The helical binding site on this DUF2605 domain-containing protein from Cyanobacteriota posed a mixed chemical problem. Tryptophan, tyrosine and methionine side chains lay among acidic and basic ones, so a binder had to cover a greasy surface without burying unpaired charges.

Target sequence: MFSSDLPEPDLLKTVLLPLLEDFQYWFGRSRSLLESEEITFLSQDQQADLLARVCQAQQEVMAAQALFNATDGQVGVETAALMPWHQLVTECWQVGMRLRTEKSRS

Starting nanobody sequence: QWQLVESGGGLVQAGGSLRLSCTASGFEVSKALMGWYRQTAGNEREWVAFIFSGGFQQYADSVKGRFTISRDNAKNTVYLQMNSLKPEDTAVYYCAAEDKDYQSPSWGQGTPVTVSS

Predicted complex (target, then binder):
Amino acid sequence: MFSSDLPEPDLLKTVLLPLLEDFQYWFGRSRSLLESEEITFLSQDQQADLLARVCQAQQEVMAAQALFNATDGQVGVETAALMPWHQLVTECWQVGMRLRTEKSRS
Amino acid sequence: QWQLVESGGGLVQAGGSLRLSCTASGFEVSKALMGWYRQTAGNEREWVAFIFSGGFQQYADSVKGRFTISRDNAKNTVYLQMNSLKPEDTAVYYCAAEDKDYQSPSWGQGTPVTVSS
């Protein structure tokens, strides 16, 4: 167990659970977009790489949710895992925003 | 119905500061992905900053350390505090939002910022 001093369960539930739910939502949307759209400003390899990273992150979030639930909020997620997830969501949102902007111009 | 209204733009000398505001209606900023973009004439909109529903913030490298995104949930408003402004920061600044309950992103009308040397 990596919980130093076992953080208060209510604090973990108040902060971490909404974050995990948010990540599942945004990664799900990103995956759907990348599977259904041709992103004209990305090469096929770039789009495939982004999709693979989103799928991997989605699995990581699912595993974290399962562990958090199984331990009744006693096991959290290390900060080092949260940063890459935030960066990936940001990357995907930028792709989505650019795609929607380009479609409105055509 | 969604709306985003930006304000706080203006003319400022290099090295100065401005705070931009983006007030949302029709959804809660605390439950949305909120961000700022900027656009100079003839160019595509450039991402500036992003704040997650949980409060985590990200910045473009060109503004990191100078700009701070924040929000006030009671006022349903997102801010961009811009310090140490440079002439290269001159642009029209747009607030952007994507709410989980609504799938279409929204843009404001933009607020112009001019940084003179």

Residues were numbered sequentially along each chain, not by an antibody scheme. The starting nanobody met the target with its three complementarity-determining regions (CDRs) and part of its framework. Each candidate carried mutations in the binder and was compared with the reference, the best design up to that point. All structures and outcomes came from computation, and none was measured in an experiment.

## Candidate 1

Gln58Phe in CDR2 and Glu98Asp in CDR3 together came out behind the starting design in the prediction. Phe58 lay against target Met83 and His86 but could not make the glutamine's hydrogen bond to target Thr90. Asp98 still touched target Trp26 and Trp93, without the glutamate's hydrogen bond to Trp93 or its salt bridges to target Arg29 and Arg100. Lost polar contacts probably contributed, although neither mutation could be singled out.

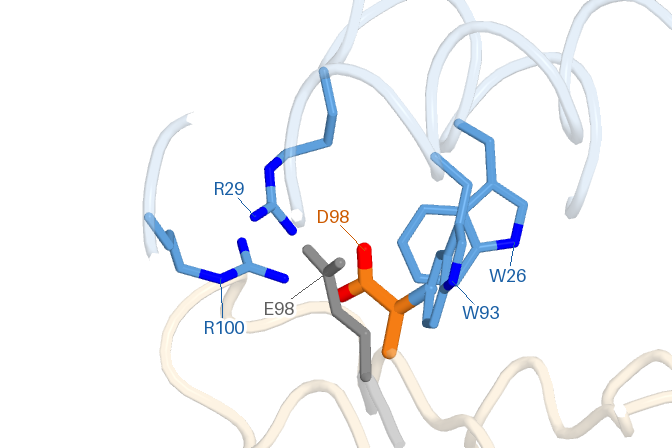
Glu98Asp near target Trp26, Arg29, Trp93 and Arg100, with the old side chain gray, the new one orange and target residues blue. Only one of the repeated predictions is pictured each time, with dashes for its possible hydrogen bonds; the description keeps to bonds found in a majority of the models.

## Candidate 2

With Leu33Asp in CDR1 and Lys100Tyr in CDR3, the design fell far behind in the prediction. Leu33 had rested on target Trp26, and Lys100 had formed a salt bridge with target Asp22. No reliable complex was obtained, so the cost of placing a carboxylate against tryptophan while removing a charge pair could only be inferred.

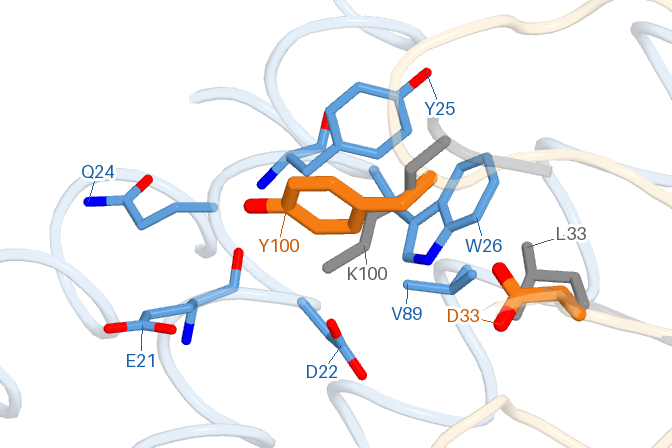
Leu33Asp and Lys100Tyr laid onto the earlier design's pose, near target Asp22, Tyr25 and Trp26.

## Candidate 3

Phe56Tyr in CDR2 came out level with the reference and was not retained. The ring stayed against target His86 but lost contact with target Met83, and the added hydroxyl brought no evident benefit.

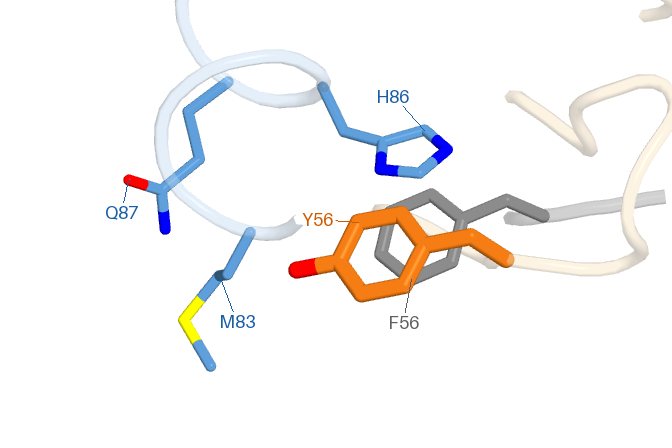
Phe56Tyr beside target Met83, His86 and Gln87.

## Candidate 4

The prediction placed Phe56Trp with Glu98His far behind and left the binding geometry uncertain. Tryptophan added bulk where Phe56 had met target Met83 and His86, while histidine removed the negative charge that had paired with target Arg29 and Arg100. Either change could have been responsible.

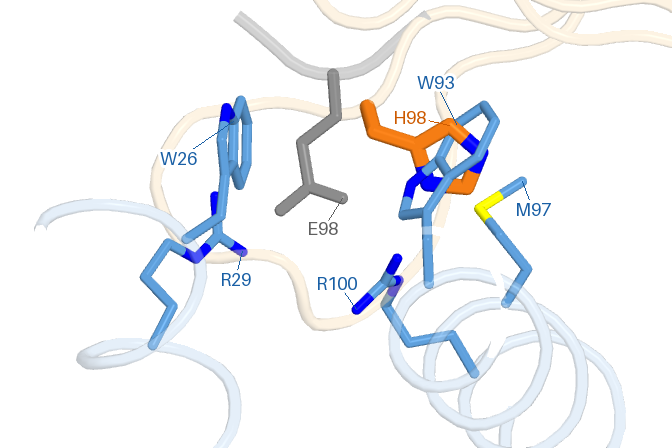
Glu98His laid onto the earlier design's pose, near target Trp26, Arg29, Trp93 and Arg100.

## Candidate 5

Ser53Ala in CDR2 and Ala97Ser in CDR3 finished about even with the reference, which was kept. Ala53 gave up the serine's hydrogen bond to target Asp22, and Ser97 lost a marginal contact with target Trp93. Unless the mutations offset each other, neither interaction mattered much.

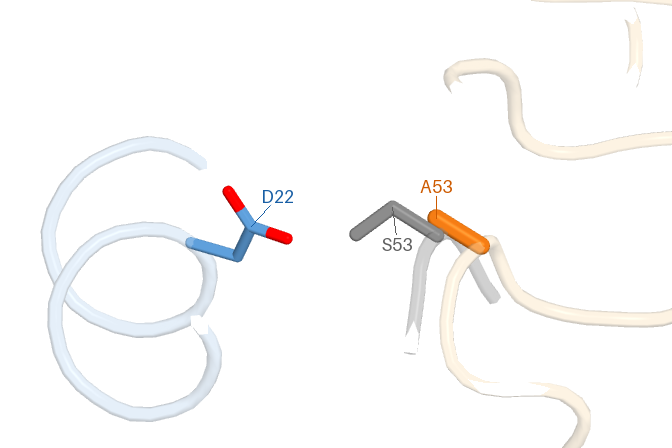
Ser53Ala next to target Asp22.

## Candidate 6

Combining Phe52Tyr in CDR2 with Pro105Leu in CDR3 put the design behind in the prediction. Phe52 had packed against target His86 and Val89, and Pro105 against target Met97 and Arg100. The mutations added a hydroxyl and relaxed a backbone constraint, but the model was too uncertain to show which mattered.

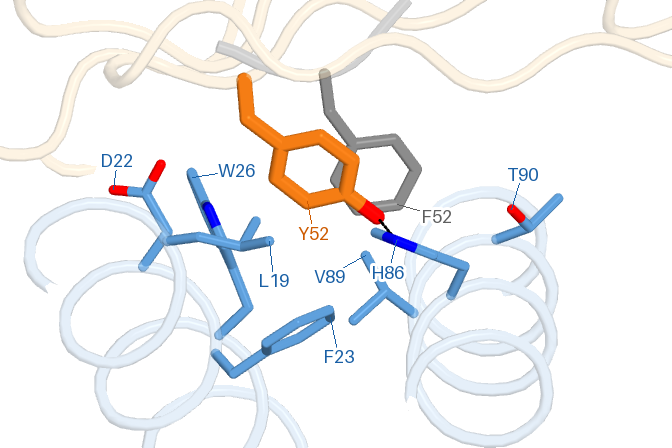
Phe52Tyr among target residues including Trp26, His86 and Val89.

## Candidate 7

The CDR3 pair Ala97Val and Lys100Met came out behind the reference. Valine, like alanine, only grazed target Trp93. Met100 lay along target Tyr25 and Trp26 but lacked the lysine's salt bridge to target Asp22, and binder Glu98 lost its bridge to target Arg29. Nonpolar packing apparently did not replace these charge pairs.

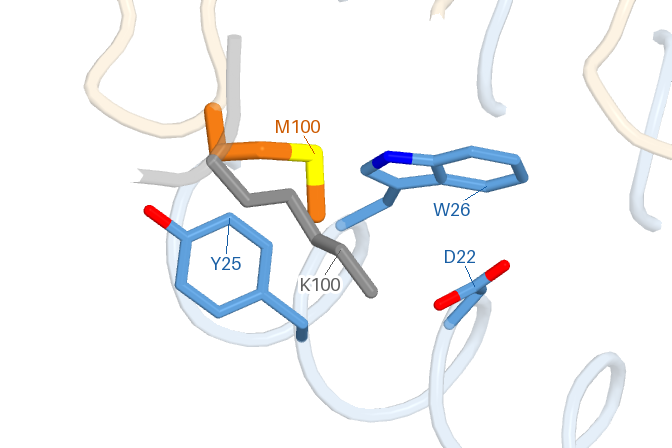
Lys100Met with target Asp22, Tyr25 and Trp26.

## Candidate 8

Gln58His together with Glu98Lys ended far behind in the prediction, with no dependable binding mode. Lysine reversed the charge facing target Arg29 and Arg100, making repulsion a plausible cause. Replacing Gln58, the hydrogen-bond partner of target Thr90, may have added to the cost.

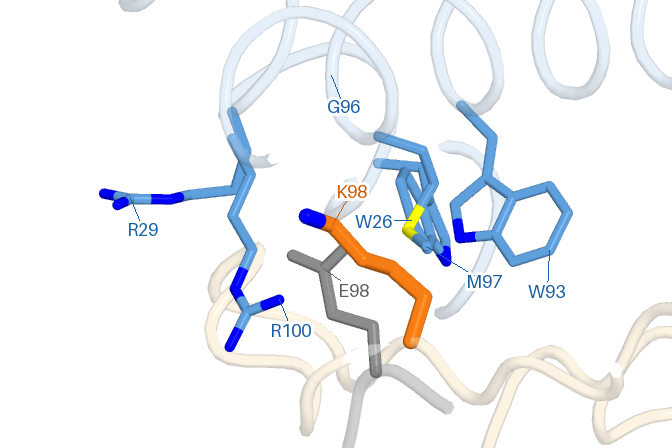
Glu98Lys near target Trp26, Arg29, Trp93 and Arg100.

## Candidate 9

On its own, Leu33Tyr came out behind. Leucine had contacted target Trp26, whereas the tyrosine variant could not be placed reliably on the target. The position perhaps had too little room for a large, rigid ring with a polar tip.

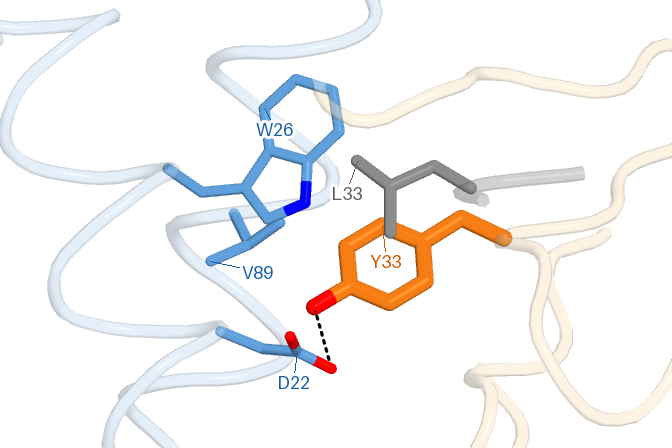
Leu33Tyr beside target Asp22, Trp26 and Val89.

## Candidate 10

Gln103Gly and Ser104Glu, neighbours in CDR3, came out ahead in the prediction and gave the new reference. Gly103 kept the backbone hydrogen bond to target Arg29, and residue 104 made no lasting target contact before or after. Binder Glu98 lost its salt bridge to target Arg100, and binder Lys100 its backbone hydrogen bond to target Tyr25. The contacts therefore did not explain the gain, which might have reflected loop geometry or longer-range electrostatics.

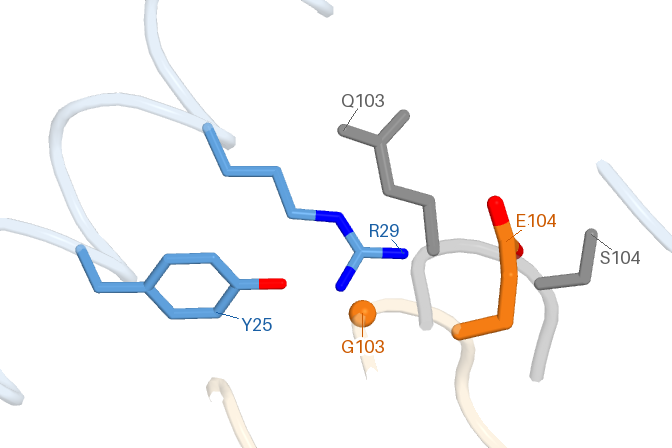
Gln103Gly and Ser104Glu with target Tyr25 and Arg29.

## Candidate 11

Glu98Phe alone left the design far behind the new reference, without a trustworthy pose. The glutamate had paired with target Arg29 and hydrogen-bonded to target Tyr25 and Trp93. A phenyl ring could make none of these bonds, suggesting that the position needed a carboxylate despite its aromatic surroundings.

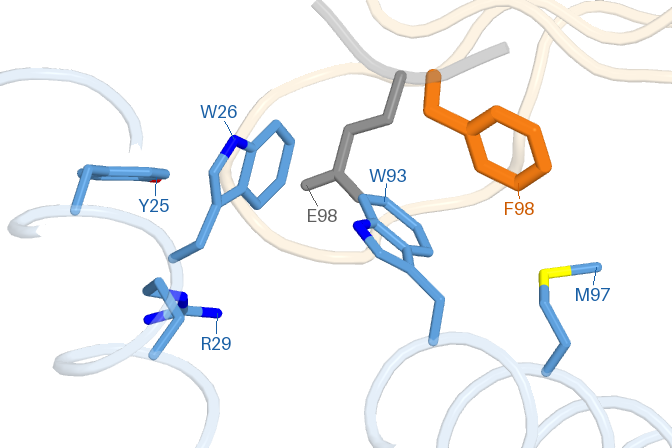
Glu98Phe among target Tyr25, Trp26, Arg29, Trp93 and Met97.

## Candidate 12

A design carrying Leu33His and Phe56Leu came out far behind in the prediction. Histidine brought polarity where Leu33 had touched target Trp26 and Trp93, and Leu56 lacked the ring that had covered target Met83 and His86. Poorer packing was plausible at either position, but no credible complex was available to check.

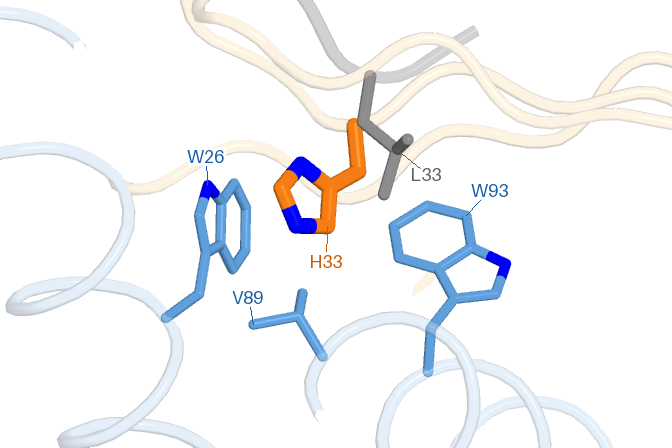
Leu33His next to target Trp26, Val89 and Trp93.

## Candidate 13

Ser53Pro moved the design ahead in the prediction and was carried forward. Proline traded the hydrogen bond to target Asp22 for packing against target Trp26, while binder Lys100 lost its packing on Asp22 but kept the salt bridge. Alanine had brought no gain in candidate 5, so the benefit probably came from the proline ring reaching the tryptophan or stiffening CDR2.

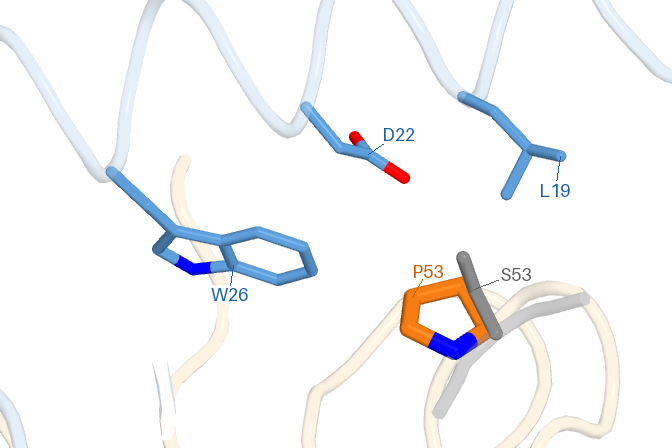
Ser53Pro with target Leu19, Asp22 and Trp26.

## Candidate 14

When Phe56Tyr was combined with Glu98Asp, the candidate came out ahead and became the reference. Tyr56 preserved the packing on target Met83 and His86. The shorter Asp98 kept the salt bridge to target Arg29 and the hydrogen bond to target Trp93, but no longer reached target Tyr25.

No new contact accounted for the gain, and neither mutation could be credited alone. In candidate 1, Asp98 had lacked these polar bonds, which suggested that its fit depended on the rest of the binder.

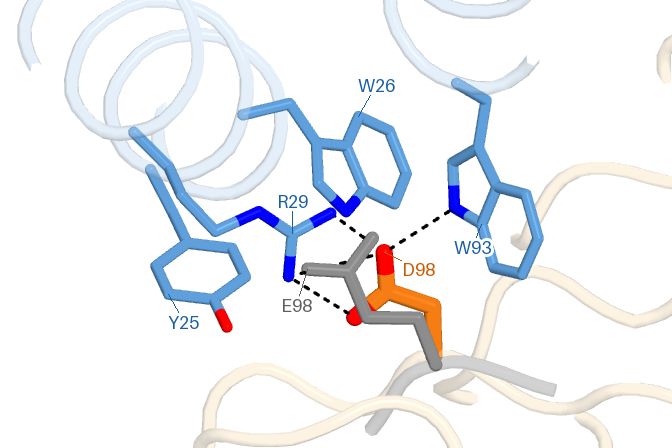
Glu98Asp beside target Tyr25, Trp26, Arg29 and Trp93.

## Candidate 15

Lys100Ile and Pro105Ile landed far behind in the prediction. Both isoleucines found additional packing, Ile100 reaching target Trp26 and Ile105 reaching target Met97 and Arg100. However, the salt bridge to target Asp22 disappeared, as did the contacts of binder Leu33 with target Trp26 and binder Trp107 with target Trp93. As in candidate 7, nonpolar surface seemed a poor substitute for the lysine's charge.

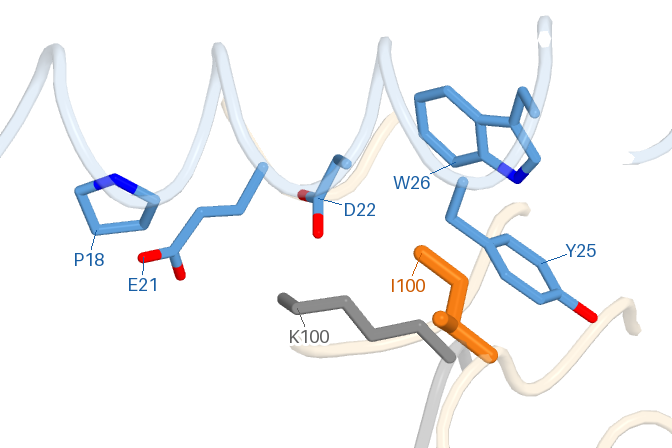
Lys100Ile near target Glu21, Asp22, Tyr25 and Trp26.

## Candidate 16

The CDR2 mutations Phe52Tyr and Gly54Ser came out far behind the reference. Tyr52 gained a hydrogen bond to target His86 but left target Trp26. Ser54 hydrogen-bonded to target Asp22, whereas glycine had only brushed target Leu19. The binder also shifted, separating its Tyr56 from target Met83 and its Gln58 from target Gln87, so the new bonds may have come at the expense of the overall fit.

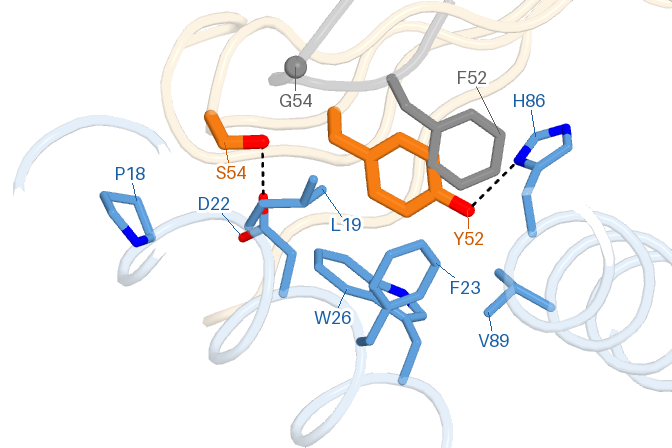
Phe52Tyr and Gly54Ser among target residues including Leu19, Asp22, Trp26 and His86.

## Candidate 17

Gly54Ser with Pro105Ile drew level in the prediction, and the reference stood. Ser54 packed against target Leu19 and hydrogen-bonded to target His86, while Ile105 kept the proline's contact with target Trp93. Binder Gly103 lost a backbone hydrogen bond to target Tyr25. Tolerance of this pair pointed to Lys100Ile and Phe52Tyr as the likelier liabilities in candidates 15 and 16.

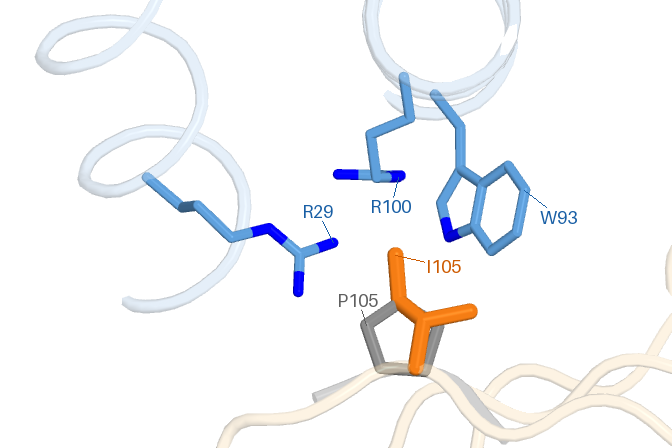
Pro105Ile with target Arg29, Trp93 and Arg100.

## Candidate 18

Gly103Leu came out behind in the prediction. The backbone hydrogen bond to target Tyr25 was lost, leucine found no stable contact in return, and binder Trp107 parted from target Trp93. Glycine may have allowed a loop shape that was less accessible with a side chain present.

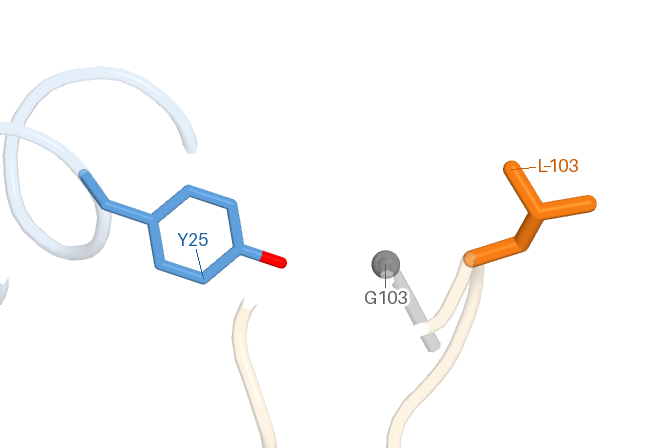
Gly103Leu beside target Tyr25.

## The resulting design

Candidate 14 was the best design overall and came out far ahead of the start in the prediction, with a confidently modelled interface. It carried Ser53Pro, Phe56Tyr, Glu98Asp, Gln103Gly and Ser104Glu.

Final sequence: QWQLVESGGGLVQAGGSLRLSCTASGFEVSKALMGWYRQTAGNEREWVAFIFPGGYQQYADSVKGRFTISRDNAKNTVYLQMNSLKPEDTAVYYCAADDKDYGEPSWGQGTPVTVSS

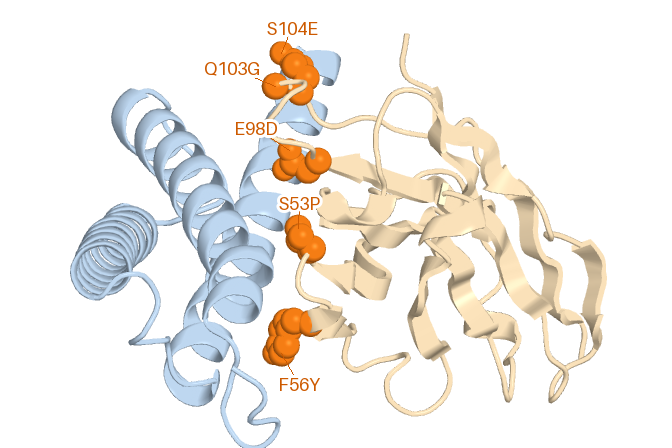
The whole final complex, with the target pale blue, the binder pale orange and side chains that differ from the start as orange spheres.

## What the target favored

The predictions favored close nonpolar packing around target Trp26 and Trp93, flanked by matched charges. On the binder, this meant an acid at position 98 facing target Arg29, lysine at 100 facing target Asp22, and leucine at 33 and proline at 53 against target Trp26. Phenylalanine at 52 and tyrosine or phenylalanine at 56 suited the surface around target His86. Glycine at 103 and glutamate at 104 were favored as a pair.

Binder Gln58 supplied a hydrogen bond to target Thr90. Binder Tyr37, Trp47, Phe50 and Trp107 covered the target helix from Thr90 to Met97, and binder Glu44 paired with target Arg98 and Arg105, although these aromatics and Glu44 were never varied.

The predictions disfavored removing the acid at 98, tyrosine at 33 and leucine at 103. On the weaker evidence of paired mutations, they also disfavored polar residues at 33, uncharged residues at 100 and tyrosine at 52. Added packing or hydrogen bonds did not reliably improve predicted binding, particularly when the salt bridge to target Asp22 was lost or the binder was displaced.